Researcher: The target is a TetR-family regulatory protein from Pseudonocardiaceae, and the binder is a nanobody.

Target sequence: MSTPRPVTESGDHPPSRRERFRQATIDEIKRTARAQMADEGPAGLSLRAVARAMNITPSALYRYFQGIDDLITALCVDAYNALADAVGTSVATVDERDPADHAARWWAFARGMREWAIANPADFALIYGTPLPGYEAPSEETRPAGLRFTGTALRILSDAVDAGAIDLDTALIQHRPTISDDLSAALDAAGIFSDRRGIAILLGAWTILQGHLTLELFGHFEWLHVEADVLFDEHVRAMMLTMGFDRAAAAPPRQSPSATPPR

Starting nanobody: EVQLVESGGGLVQPGGSLRLSCAASGFTISKYLMSWVRQAPGKGLEWIGRINTKGKINYNPSLQSLVTISRDNSKNTLYLQMNSLRAEDTATYYCARADFEDMVLVFYWGQGTTVTVSS

Where is the site?

Modeller: Mainly on two helical stretches of the target, Leu147 to Ser158 and Asp181 to Ala190, and the loop after the second. All structures and binding outcomes here are computed predictions, with nothing measured experimentally. Numbering runs sequentially along each chain and follows no antibody scheme.

Researcher: Is the nanobody with p.Ala98Tyr and p.Tyr108Val better, worse or the same as the start?

Modeller: Far worse, by prediction. In the binder's CDR3, Ala98 rests against target Ala190, while Tyr108 has no steady contact. The variant has no reliable placement. Tyrosine may be too bulky at 98, but either substitution could be responsible.

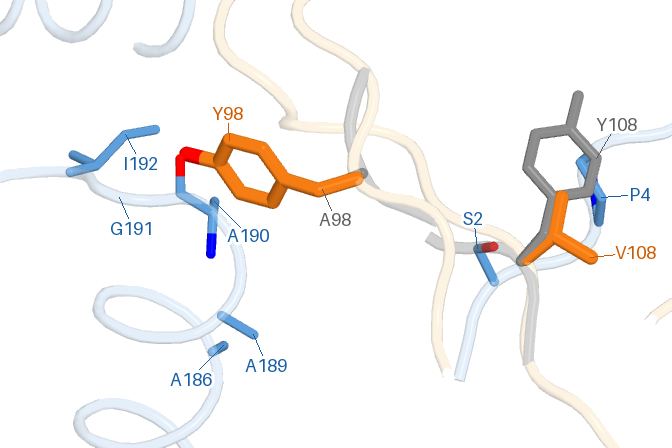
Substitutions p.Ala98Tyr and p.Tyr108Val overlaid on the earlier pose, with old side chains gray, new ones orange, and target residues including Pro4, Ala189 and Ala190 blue. Dashes in these pictures mark polar contacts in a single prediction; the description keeps to bonds found in a majority of the models.

Researcher: Could p.Phe100Trp cost the binder some grip?

Modeller: No, the predicted grip tightens, and this becomes the working design. Phe100 in CDR3 lies against target Gly151, Arg155 and Ile192; tryptophan meets Gly151, Leu154 and Arg155. Its broader ring probably covers more of the helix, where glycine leaves room.

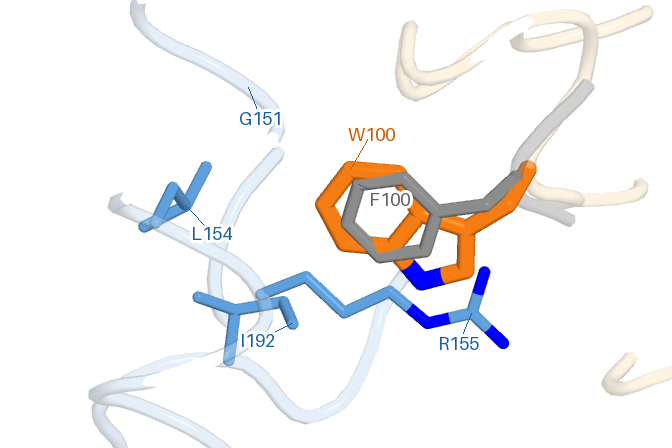
Substitution p.Phe100Trp with target Gly151, Leu154, Arg155 and Ile192.

Researcher: Estimate whether p.Ala98Trp improves, impairs or maintains binding.

Modeller: It likely impairs it severely. Alanine's contact with target Ala190 gives way to no dependable arrangement, suggesting that a large ring does not fit here.

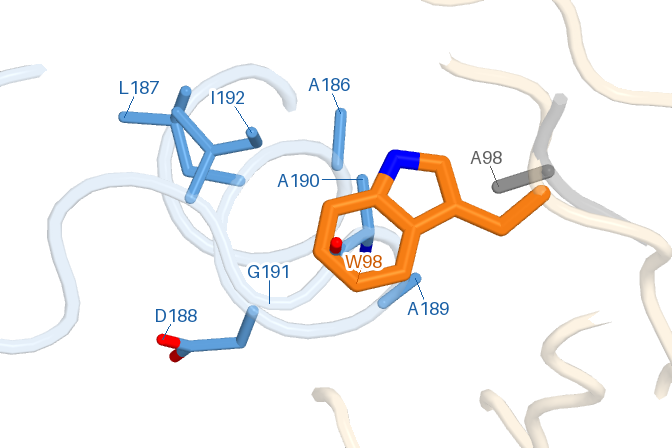
Substitution p.Ala98Trp overlaid on the earlier pose, with target Ala186 through Ile192.

Researcher: How does p.Leu33Phe with p.Leu105Ile compare with the working design?

Modeller: Predicted binding is much worse. Leu33 in CDR1 and Leu105 in CDR3 both touch target Ala190, and the variant cannot be placed with confidence. Extra bulk or shifted branching might spoil that fit; this round cannot separate them.

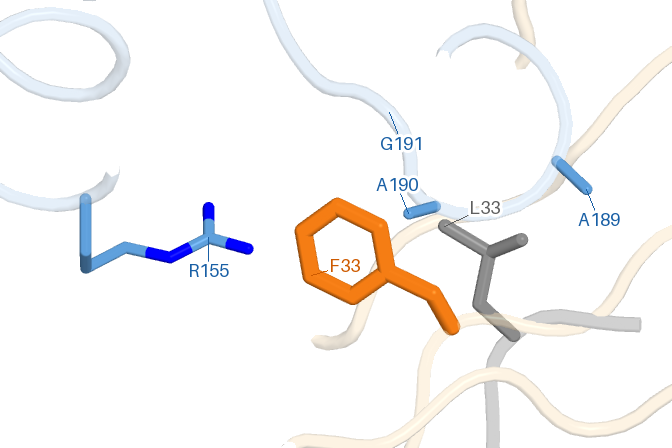
Substitution p.Leu33Phe with target Arg155, Ala189, Ala190 and Gly191.

Researcher: Might p.Arg50Leu loosen the hold?

Modeller: Yes, the modelled hold loosens sharply. Arg50 in CDR2 hydrogen-bonds to the backbone of target Asp188 and leans on Gly191. Leucine's side chain cannot donate that bond, which may explain why no convincing complex emerges.

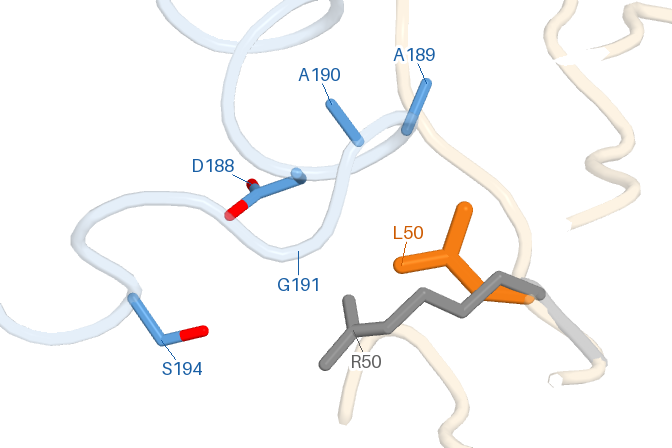
Substitution p.Arg50Leu overlaid on the earlier pose, near target Asp188, Gly191 and Ser194.

Researcher: What is your estimate for p.Thr53Asp together with p.Ala98Ile?

Modeller: They likely improve binding, and both enter the working design. Position 53 in CDR2 has no steady contact before or after. Ile98 reaches target Ala189 as well as Ala190, although binder Phe107 loses touch with Ala190. Isoleucine plausibly fills space that alanine leaves and aromatic rings overfill, but the gain belongs to the pair.

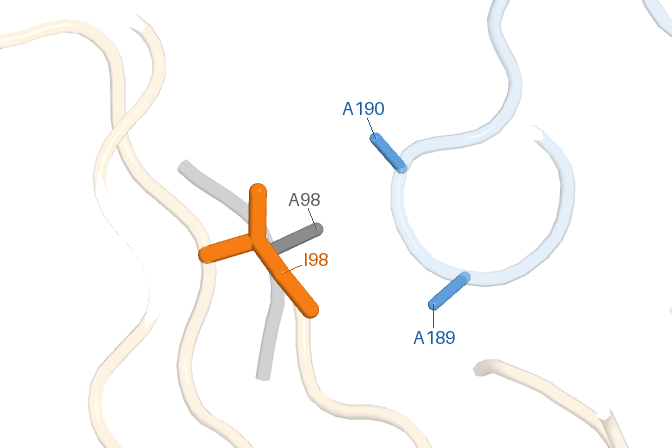
Substitution p.Ala98Ile with target Ala189 and Ala190.

Researcher: Is p.Leu105Val better, worse or the same for binding?

Modeller: Far worse in the prediction. Binder Leu105 nestles against target Ala190 and Ile192; with valine, the docking becomes uncertain. The shorter side chain may fall short of that nonpolar patch.

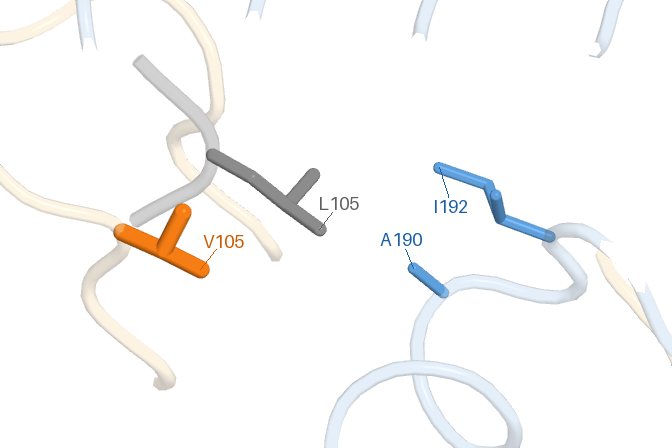
Substitution p.Leu105Val with target Ala190 and Ile192.

Researcher: Could p.Tyr108Ala weaken the grip?

Modeller: Yes, the computed grip weakens greatly, leaving no trustworthy pose. Binder Tyr108 only grazes target Val7, so its contacts do not explain so large a loss.

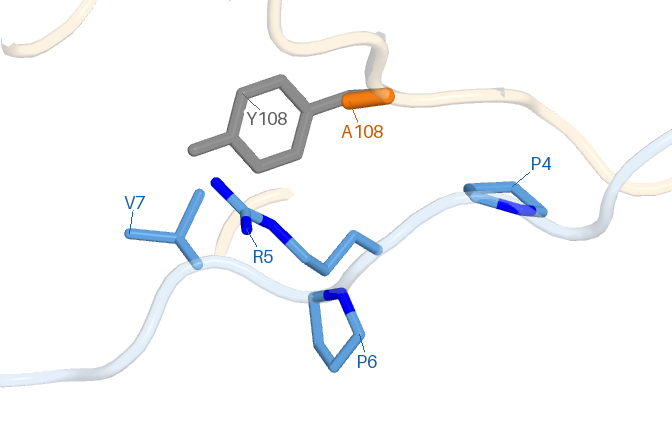
Substitution p.Tyr108Ala overlaid on the earlier pose, with target Pro4 through Val7.

Researcher: Would you expect p.Leu33Pro to improve, impair or maintain binding?

Modeller: I expect it to impair binding badly. Binder Leu33 sits against target Ala190, and the variant finds no settled position. Proline offers less reach and constrains the backbone; either could matter.

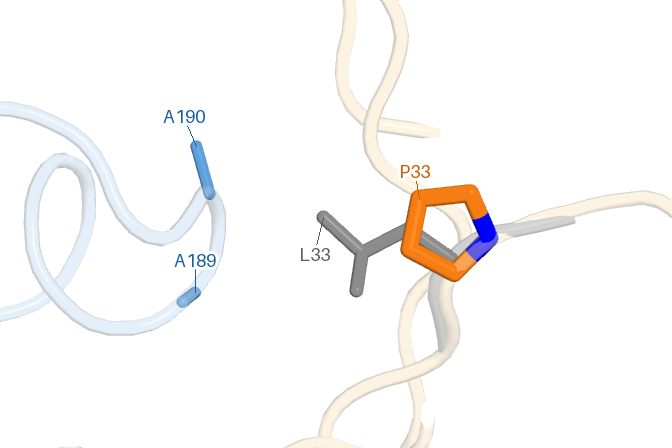
Substitution p.Leu33Pro overlaid on the earlier pose, with target Ala189 and Ala190.

Researcher: Where does p.Ser35Phe with p.Phe107Tyr stand against the working design?

Modeller: Far below it in predicted binding. Ser35 in CDR1 touches target Ala189 and hydrogen-bonds to its backbone, while Phe107 in CDR3 covers target Ala186. The variant's placement is unreliable. Replacing a small hydrogen-bonding residue with a ring could be the cause, as could the added hydroxyl at 107.

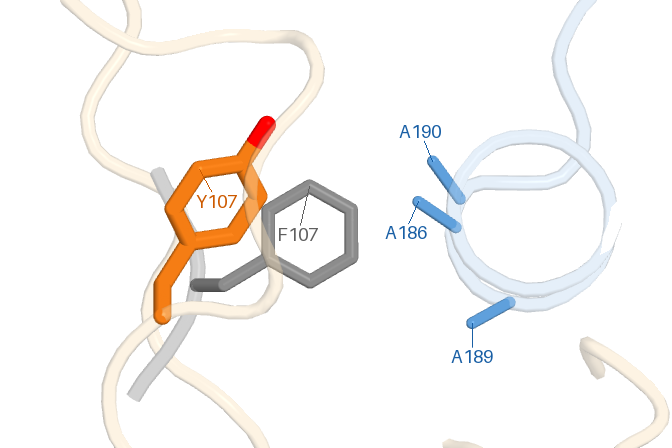
Substitution p.Phe107Tyr with target Ala186, Ala189 and Ala190.

Researcher: Does p.Trp100Ser cost any grip?

Modeller: Yes, a great deal, as modelled. In the working design, Trp100 spans target Gly151, Leu154, Arg155 and Ile192. Serine yields no clear pose, presumably because it is too small and polar to cover that surface.

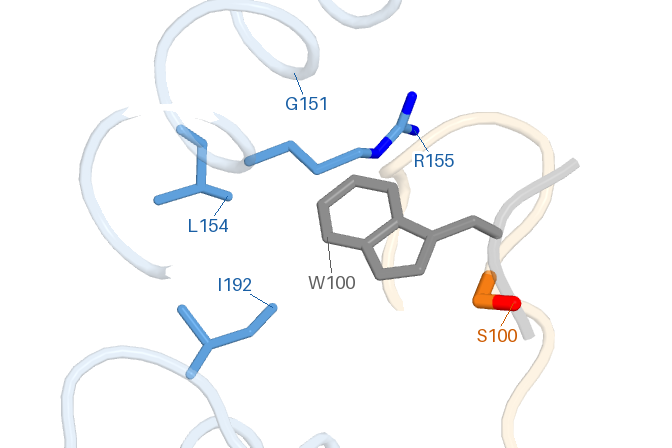
Substitution p.Trp100Ser with target Gly151, Leu154, Arg155 and Ile192.

Researcher: Estimate the effect of p.Asp102Ile combined with p.Leu105Val.

Modeller: They likely impair binding heavily, with no dependable complex. Isoleucine cannot keep the salt bridge from CDR3's Asp102 to target Arg148, and valine shortens the side chain facing target Ala190 and Ile192. Since p.Leu105Val alone is already very damaging, this round cannot tell us the bridge's worth.

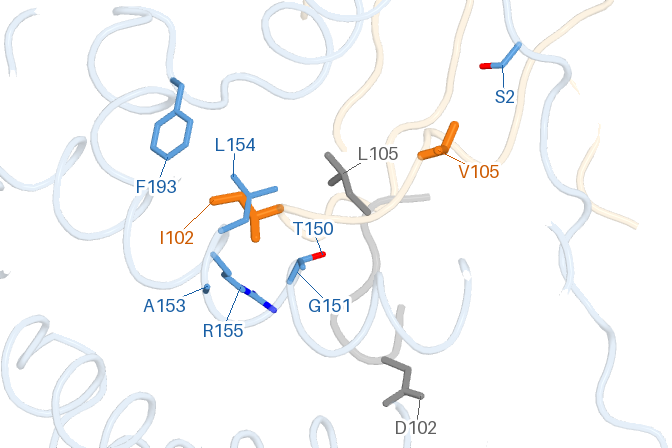
Substitutions p.Asp102Ile and p.Leu105Val overlaid on the earlier pose, with target residues including Gly151, Leu154, Arg155 and Phe193.

Researcher: Is the p.Glu101Tyr variant better, worse or unchanged?

Modeller: It is predicted to be much worse, with its position on the target unresolved. Glu101 in CDR3 has no consistent target partner, so the contacts offer no explanation.

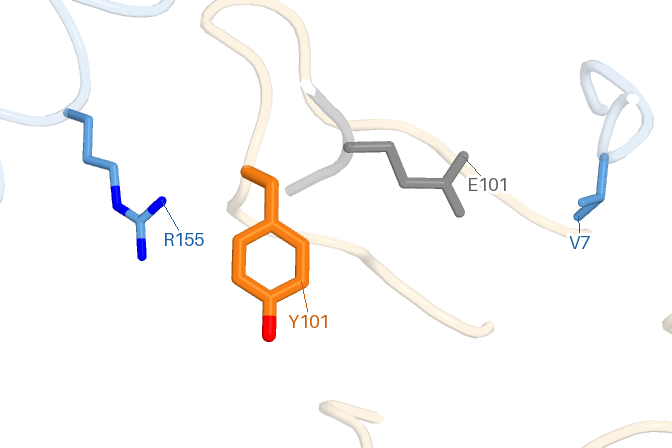
Substitution p.Glu101Tyr overlaid on the earlier pose, with target Val7 and Arg155.

Researcher: Could p.Met103Asn loosen the binder's hold?

Modeller: No, the predicted hold tightens, and the substitution stays. Met103 in CDR3 rests on target Thr152. Asparagine keeps that contact and hydrogen-bonds to target Thr152 and Arg155, so its amide seems better suited to this polar spot. Elsewhere, binder framework Trp109 gains contact with target Met1.

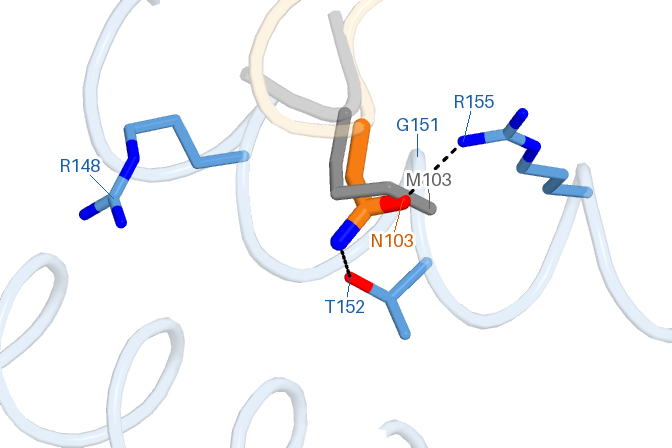
Substitution p.Met103Asn with target Arg148, Gly151, Thr152 and Arg155.

Researcher: Which design ranks highest overall?

Modeller: The one carrying p.Thr53Asp, p.Ala98Ile, p.Phe100Trp and p.Met103Asn. Its predicted binding is far better than the start's, and its interface is modelled with confidence.

Its sequence: EVQLVESGGGLVQPGGSLRLSCAASGFTISKYLMSWVRQAPGKGLEWIGRINDKGKINYNPSLQSLVTISRDNSKNTLYLQMNSLRAEDTATYYCARIDWEDNVLVFYWGQGTTVTVSS

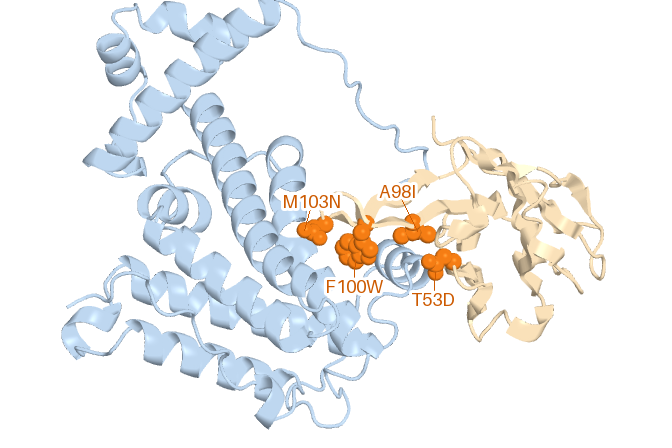
The whole final complex, with the target pale blue, the binder pale orange and side chains differing from the start as orange spheres.

Researcher: What does this target want from a binder?

Modeller: Around target Ala189, Ala190 and Ile192, the predictions favor closely fitted aliphatic side chains: binder Leu33, Leu105 and Ile98, the last seen only alongside Asp53. Binder Ser35 and Arg50 supply hydrogen bonds to the target backbone, while Phe107 and framework Leu45 and Trp47 lie along the same helix.

On the other helix, they favor a broad aromatic at binder position 100 and a hydrogen-bonding amide at 103. Binder Asp102 pairs with target Arg148, and Val104 contacts target Leu147 and Arg148, though neither is varied alone.

They disfavor a large ring at binder position 98, proline at 33, leucine at 50, serine at 100 and valine at 105. They also favor keeping Glu101 and Tyr108: little direct contact does not make a residue safe to replace.